User: The target is ferredoxin-2 from the horsetail Equisetum arvense, a small iron-sulfur electron carrier.

Target sequence: AYKVTLKTPDGDITFDVEPGERLIDIGSEKADLPLSCQAGACSTCLGKIVSGTVDQSEGSFLDDEQIEQGYVLTCIAIPESDVVIETHKEDEL

Starting nanobody: EVQLVESGGGLVQPGGSLTLSCAASGSDFRRYNMAWYRQAPGKKRELVAGIYIDGGPVYMDSVKGRFTISRDNAKNSVYLQMNSLRAEDTAVYYCAANEVGRRSYMYWGQGTLVTVSS

Predicted starting complex, target first:
């Protein structure tokens, strides 16, 4: 399992995610996270990766430059390592 | 491929300060988010602080207000200024570089030991 930490405006939450699972499926049980389409086609779930690796290849909303800056669609992100992500970043776009 | 070498670790008394350095080579440093992690005996490695490509720092709660992360792109280096050190800060500290993409990669240094003891 990978340890995921979400740094939210209301505090940090930490939980385990099994390889291949989306982090949002567990994270949304632990905190009130912004969600809408849940398919990577909108920016409601936007976060920014502080450190760690995810697979976000299912998403279509972000362009390559946004991804290289560290932006991630948390609703479709699958961790590939322990990861720390800042959430609630939609307003940065 | 980026290679990372940490330095600056040592023995320090509680309340003391140390500066850790991490020198990067072999690749364009400016394309990486950088981070410091630490691993205390018997514990899992944990993030301490990160710094985005644009220089924005993020701190984990356990170190916020005591540690400062910075980067110098001209010297291909990242630094961790550690103040007000406590016994629980004793760990091997690792520098990490994160290449973020649709699939991300992490690169790690070999670590530098920091011991906080009377």
């Amino acid at each position: 399992a990978y340890k995921v930490t979400l740094k939210t405006p209301d505090g940090d939450i930490t939980f385990d995610v099994e390889p291949g699972e989306r982090l949002i499926d567990i994270g949304s049980e632990k905190a009130d996270l912004p969600l809408s389409c849940q398919a990577g086609a909108c920016s409601t779930c936007l976060g920014k990766i502080v450190s760690g690796t995810v697979d976000q290849s299912e998403g279509s909303f972000l362009d390559d430059e946004q991804i290289e800056q560290g932006y991630v669609l948390t609703c479709i992100a699958i961790p590939e390592s322990d990861v720390v992500i800042e959430t609630h970043k939609e307003d940065e776009l | 491929e980026v290679q990372l070498v940490e330095s600056g670790g040592g023995l320090v008394q509680p309340g003391g300060s140390l500066t850790l350095s991490c020198a990067a080579s072999g690749s364009d440093f400016r394309r990486y988010n950088m981070a410091w992690y630490r691993q205390a005996p018997g514990k899992k490695r944990e993030l301490v602080a990160g710094i985005y490509i644009d220089g924005g720092p993020v701190y984990m709660d356990s170190v916020k207000g005591r540690f400062t992360i910075s980067r110098d792109n001209a010297k291909n280096s990242v630094y961790l200024q550690m103040n007000s050190l406590r016994a629980e800060d004793t760990a091997v500290y690792y520098c990490a570089a994160n290449e973020v993409g649709r699939r991300s990669y992490m690169y790690w240094g070999q670590g530098t030991l920091v011991t906080v003891s009377s």

Where does the nanobody sit?

Advisor: It covers the target's strand from Lys48 to Ser51, neighboring strand residues Lys7, Val84 and Glu86, the loop from Gly52 onward, and helical Ile67 to Gln69. The binder's CDR2 and framework lie against the strands, while CDR3 reaches the loop and helix. All structures and binding effects here are computed, not measured. Numbering is sequential along each chain and follows no antibody scheme.

User: What happens on changing the binder's arginine 102 to leucine and methionine 106 to tyrosine, both in CDR3?

Advisor: This mutant is predicted to impair binding severely. Arg102 hydrogen-bonds to the backbone of target Gln56 and Leu62, forms a salt bridge with Asp64 and rests against Ile67. Leucine only grazes that area. Tyr106 adds hydrogen bonds to target Ser51 and Gly52, so the lost arginine contacts seem the likelier cause, though the substitutions are not separated.

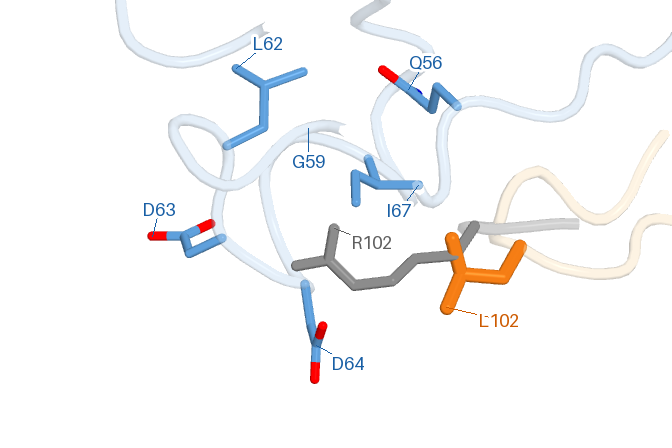
Arginine 102 to leucine, with the old side chain gray, the new one orange, and target residues including Gln56, Leu62, Asp64 and Ile67 blue. These views use one predicted model apiece and draw its polar contacts as dashes; the discussion ignores those that don't recur across predictions.

User: And asparagine 98 to alanine with arginine 102 to tyrosine?

Advisor: The pair comes out behind in the prediction, so the starting design remains the incumbent. In CDR3, Ala98 loses asparagine's hydrogen bond to the target's Gly52 backbone. Tyr102 keeps the bonds to target Gln56 and Leu62 but, being neutral, cannot form the salt bridge with Asp64. Either loss could matter.

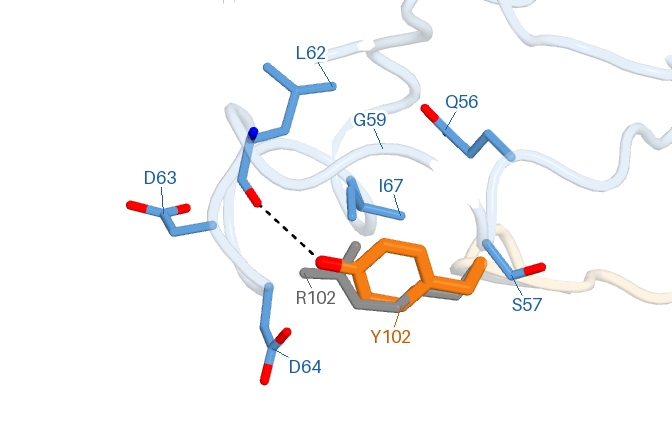
Arginine 102 to tyrosine, beside target Gln56, Ser57, Leu62, Asp64 and Ile67.

User: What about isoleucine 53 to threonine in CDR2 and glycine 101 to serine in CDR3?

Advisor: Predicted binding is about the same, and the incumbent stays. Both positions only skim the target, before and after. Elsewhere, binder Asn98 gains packing against target Ser51 and Gly52 while binder Arg102 loses its salt bridge, changes that may offset each other.

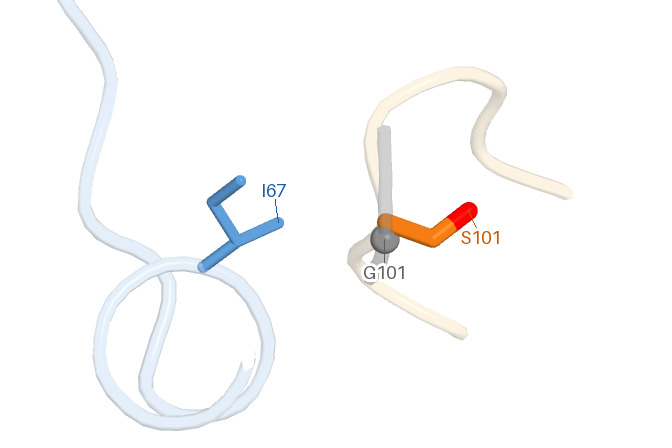
Glycine 101 to serine, near target Ile67.

User: What does valine 100 to alanine do alongside glycine 101 to serine?

Advisor: Together they are predicted to improve binding, and this mutant becomes the incumbent. Val100 lies against target Ile67 and Gly70, whereas the smaller alanine settles against Glu68. Binder Asn33 shifts its hydrogen bond from the backbone of target Ile49 to that of Gln69, and binder Asn98 gains one to target Ser51. Ser101 makes little contact and brought no gain in its other pairing, which points toward alanine without proving it.

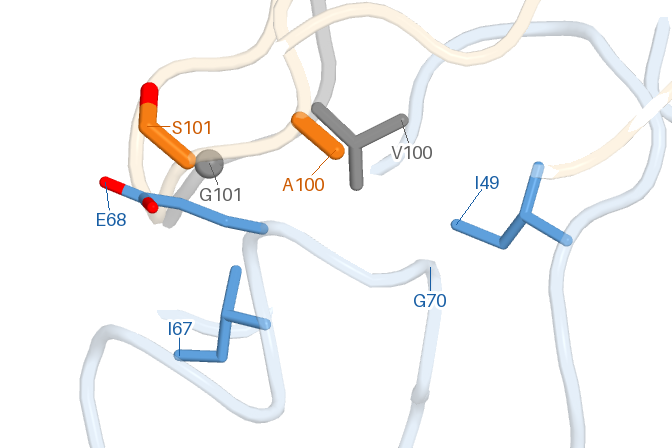
Valine 100 to alanine and glycine 101 to serine, with target Ile49, Ile67, Glu68 and Gly70.

User: From there, how about arginine 31 to lysine in CDR1 and methionine 106 to threonine?

Advisor: The combination is computed to be unfavorable and is dropped. Lysine keeps the positive charge but not arginine's salt bridge to target Glu68. Methionine lies across target Gly52 and Thr53, while the shorter threonine hardly reaches Thr53. Reduced reach at either position may explain the result.

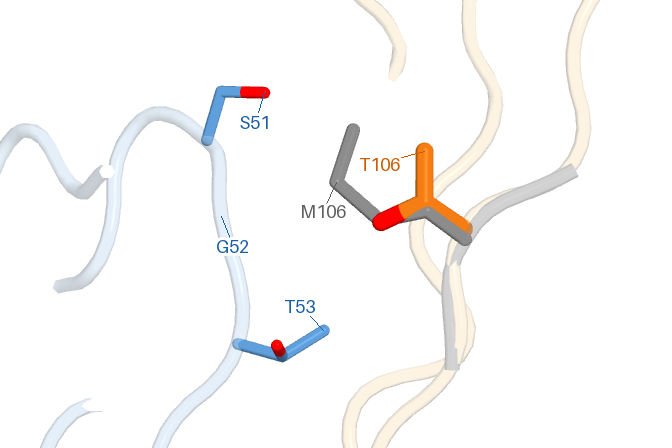
Methionine 106 to threonine, beside target Ser51, Gly52 and Thr53.

User: What follows from asparagine 98 to leucine with alanine 100 to valine?

Advisor: This probably comes out behind in the prediction, and the incumbent holds. Leu98 trades hydrogen bonds with target Ser51 and Gly52 for nonpolar contact with Ile49. Val100 returns to target Ile67 and Gly70, and the salt bridges from binder Arg31 and Lys44 to target Glu68 and Asp82 disappear. That fits a preference for a small residue at 100, though leucine could contribute.

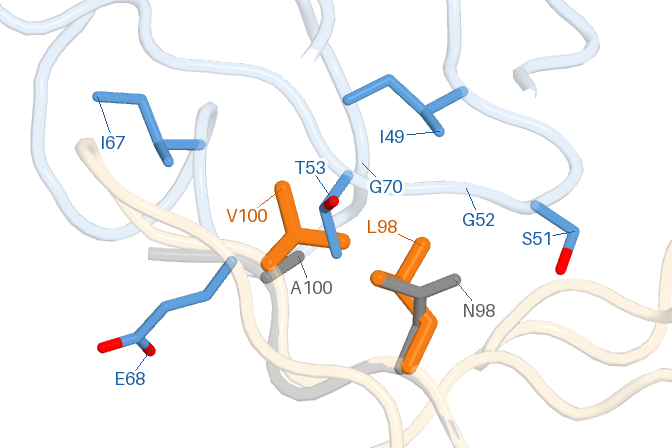
Asparagine 98 to leucine and alanine 100 to valine, with target Ile49, Ser51, Gly52, Ile67, Glu68 and Gly70.

User: And asparagine 33 to leucine in CDR1, with asparagine 98 to leucine?

Advisor: These are predicted to stabilize the complex, and both enter the incumbent. Position 33 gives up its hydrogen bond to target Gln69 and rests on Gly70. Position 98 again exchanges its hydrogen bonds for contact with target Ile49. Polar groups must shed water to bond at an interface, so two leucines may cover this patch at lower cost. Neither earns the credit alone.

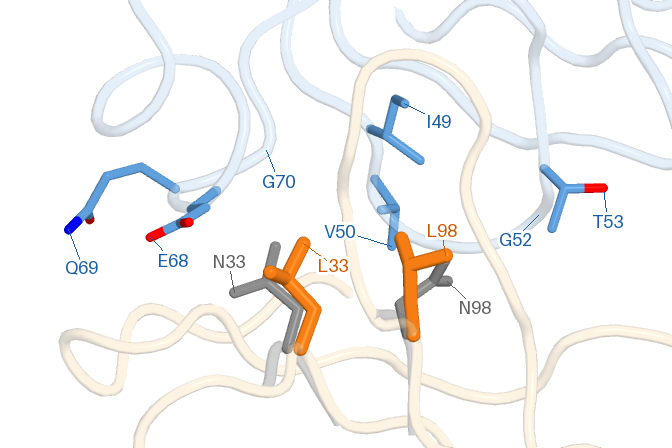
Asparagines 33 and 98 to leucine, around target Ile49, Gly52, Gln69 and Gly70.

User: What about valine 58 to lysine, in CDR2?

Advisor: It is predicted to diminish binding sharply and is not kept. Valine fits among target Lys7, Val50 and Glu86. With lysine, the binder has no reliable modelled placement, so its new contacts cannot be interpreted. A long, charged side chain plausibly suits this snug spot poorly, especially beside the target's own Lys7.

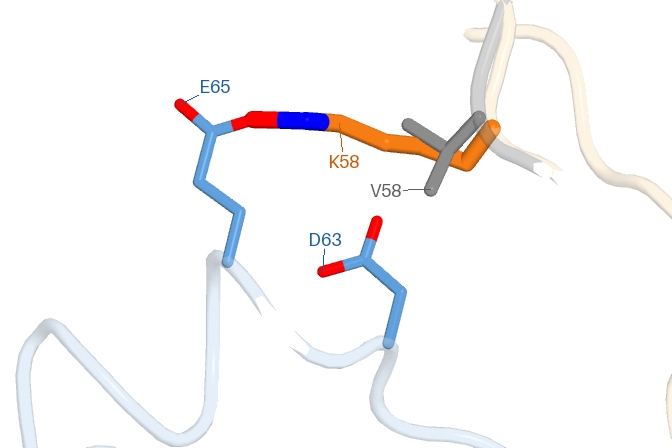
Valine 58 to lysine, with the earlier binder overlaid on the mutant's pose and target Asp63 and Glu65 drawn.

User: How do arginine 31 to asparagine and, in CDR3, tyrosine 105 to threonine fare?

Advisor: The prediction is essentially level, leaving the incumbent in place. Arg31 only brushes target Glu68 in this design, and asparagine makes no lasting contact. Both side chains at 105 scarcely reach target Thr53, so there seems little to lose.

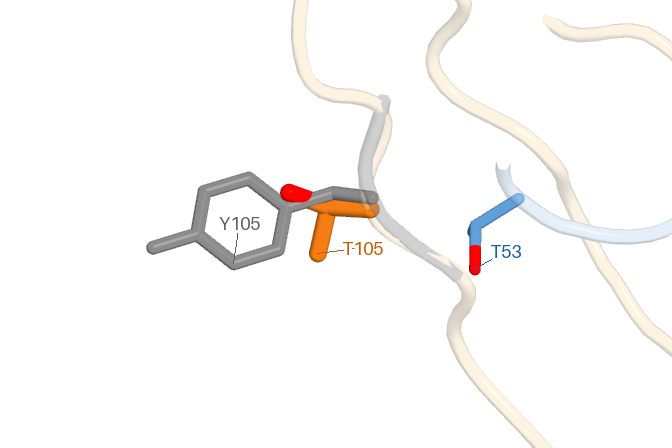
Tyrosine 105 to threonine, near target Thr53.

User: And arginine 31 to threonine alone?

Advisor: Computed binding hardly moves, and arginine stays. Threonine loses the faint contact with target Glu68, suggesting that this design does not depend on a positive charge at 31.

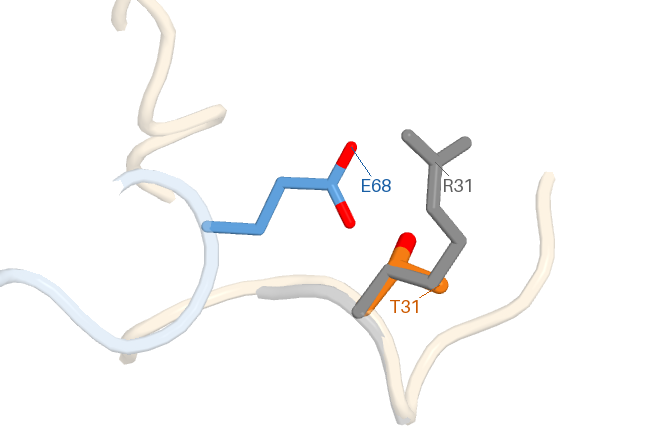
Arginine 31 to threonine, near target Glu68.

User: What does arginine 103 to proline do in CDR3?

Advisor: It comes out slightly ahead in the prediction and joins the incumbent. Arginine forms salt bridges with target Asp55 and Glu80, whereas proline has no steady partner. The binder's Leu33 and Leu98 also loosen their packing, and its Arg102 loses the backbone bond to target Gln56. The contacts do not explain the gain. Proline might help by restricting the loop's flexibility, but that is conjecture.

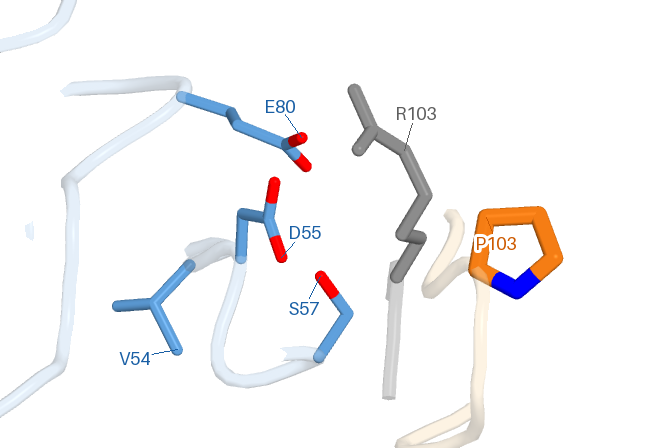
Arginine 103 to proline, with target Val54, Asp55, Ser57 and Glu80.

User: What about leucine 33 to asparagine with leucine 98 to tryptophan?

Advisor: This mutant is predicted to destabilize the complex greatly and is set aside. Position 33 touches the target lightly either way. Unlike leucine, Trp98 presses against target Ile49, Val50 and Ser51 and hydrogen-bonds to the Val50 backbone. Meanwhile, binder Ala100 slips from target Glu68 to Ile67, and binder Arg102 loses its hold on target Gly59 and Ile67. The bulky ring may displace CDR3, although removing Leu33 could also matter.

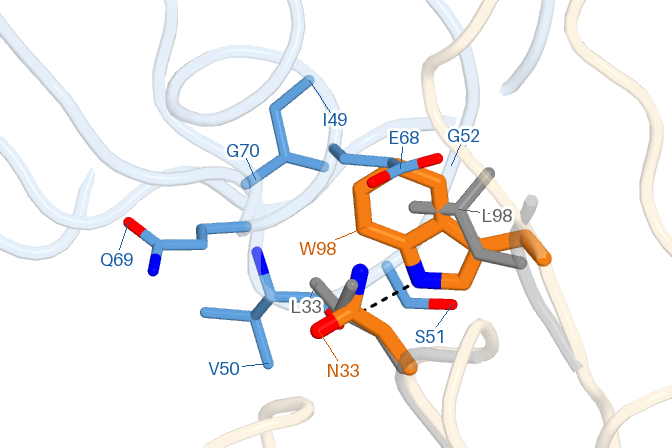
Leucine 98 to tryptophan and leucine 33 to asparagine, with target Ile49 to Gly52 and Glu68 to Gly70.

User: And arginine 31 to asparagine with isoleucine 53 to serine?

Advisor: No appreciable change in binding is predicted, so the incumbent stands. Arg31 does form a salt bridge with target Glu68 in this incumbent, and asparagine gives it up. Serine loses isoleucine's glancing contact with target Glu68 and Gln69. Both positions appear tolerant.

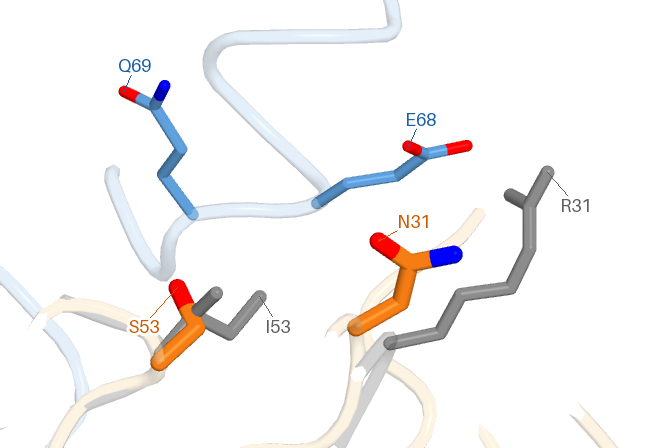
Arginine 31 to asparagine and isoleucine 53 to serine, near target Glu68 and Gln69.

User: What happens with alanine 100 to serine?

Advisor: The substitution is computed to be neutral, and alanine stays. Both residues sit against target Glu68. Alanine's backbone hydrogen bond with Glu68 gives way to a bond from serine to the target's Ile67 backbone, apparently an even trade between small residues.

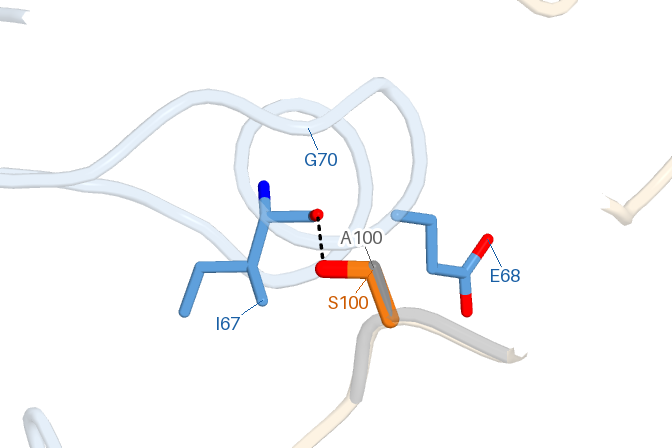
Alanine 100 to serine, beside target Ile67, Glu68 and Gly70.

User: Which design is best overall?

Advisor: The incumbent, carrying asparagine 33 to leucine, asparagine 98 to leucine, valine 100 to alanine, glycine 101 to serine and arginine 103 to proline. It comes out far ahead of the start in the prediction, with a confidently modelled interface.

Final sequence: EVQLVESGGGLVQPGGSLTLSCAASGSDFRRYLMAWYRQAPGKKRELVAGIYIDGGPVYMDSVKGRFTISRDNAKNSVYLQMNSLRAEDTAVYYCAALEASRPSYMYWGQGTLVTVSS

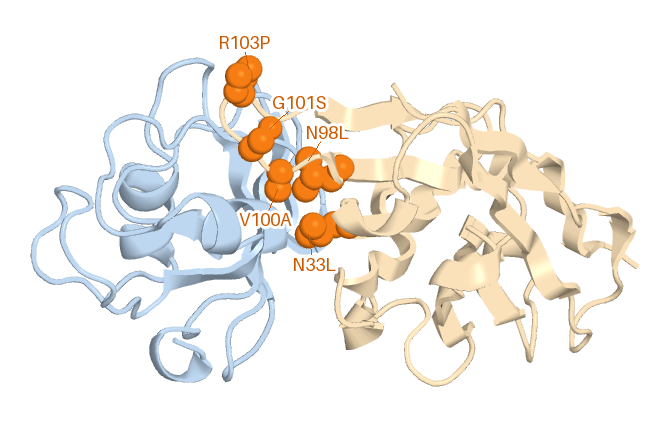
The final complex, with the target pale blue, the binder pale orange and side chains that differ from the start as orange spheres.

User: What does this target want from a binder?

Advisor: On the strands, the predictions favor compact, nonpolar valine over lysine at binder position 58, against target Lys7, Val50 and Glu86. Binder Tyr37 and Tyr52 combine packing with hydrogen bonds to target Ser51 and Glu86, and binder Leu47 and Met60 cover target Val84, though no mutant tests these four.

Toward the loop and helix, the predictions favor leucines together at binder positions 33 and 98, and a small residue, alanine or serine, at 100 against target Glu68. They also favor keeping binder Arg102, which bonds to the target's Gly59 backbone and lies against Ile67, although its replacements appear only in paired substitutions. Proline at binder position 103 has a slight predicted edge, while 31, 53 and 105 look tolerant.

Besides lysine at 58, the predictions argue against tryptophan at 98 with asparagine at 33, and suggest caution in replacing binder Met106, since both mutants that do so fall behind. Overall, they favor side chains that fit the available space over added bulk or salt bridges to every acidic residue.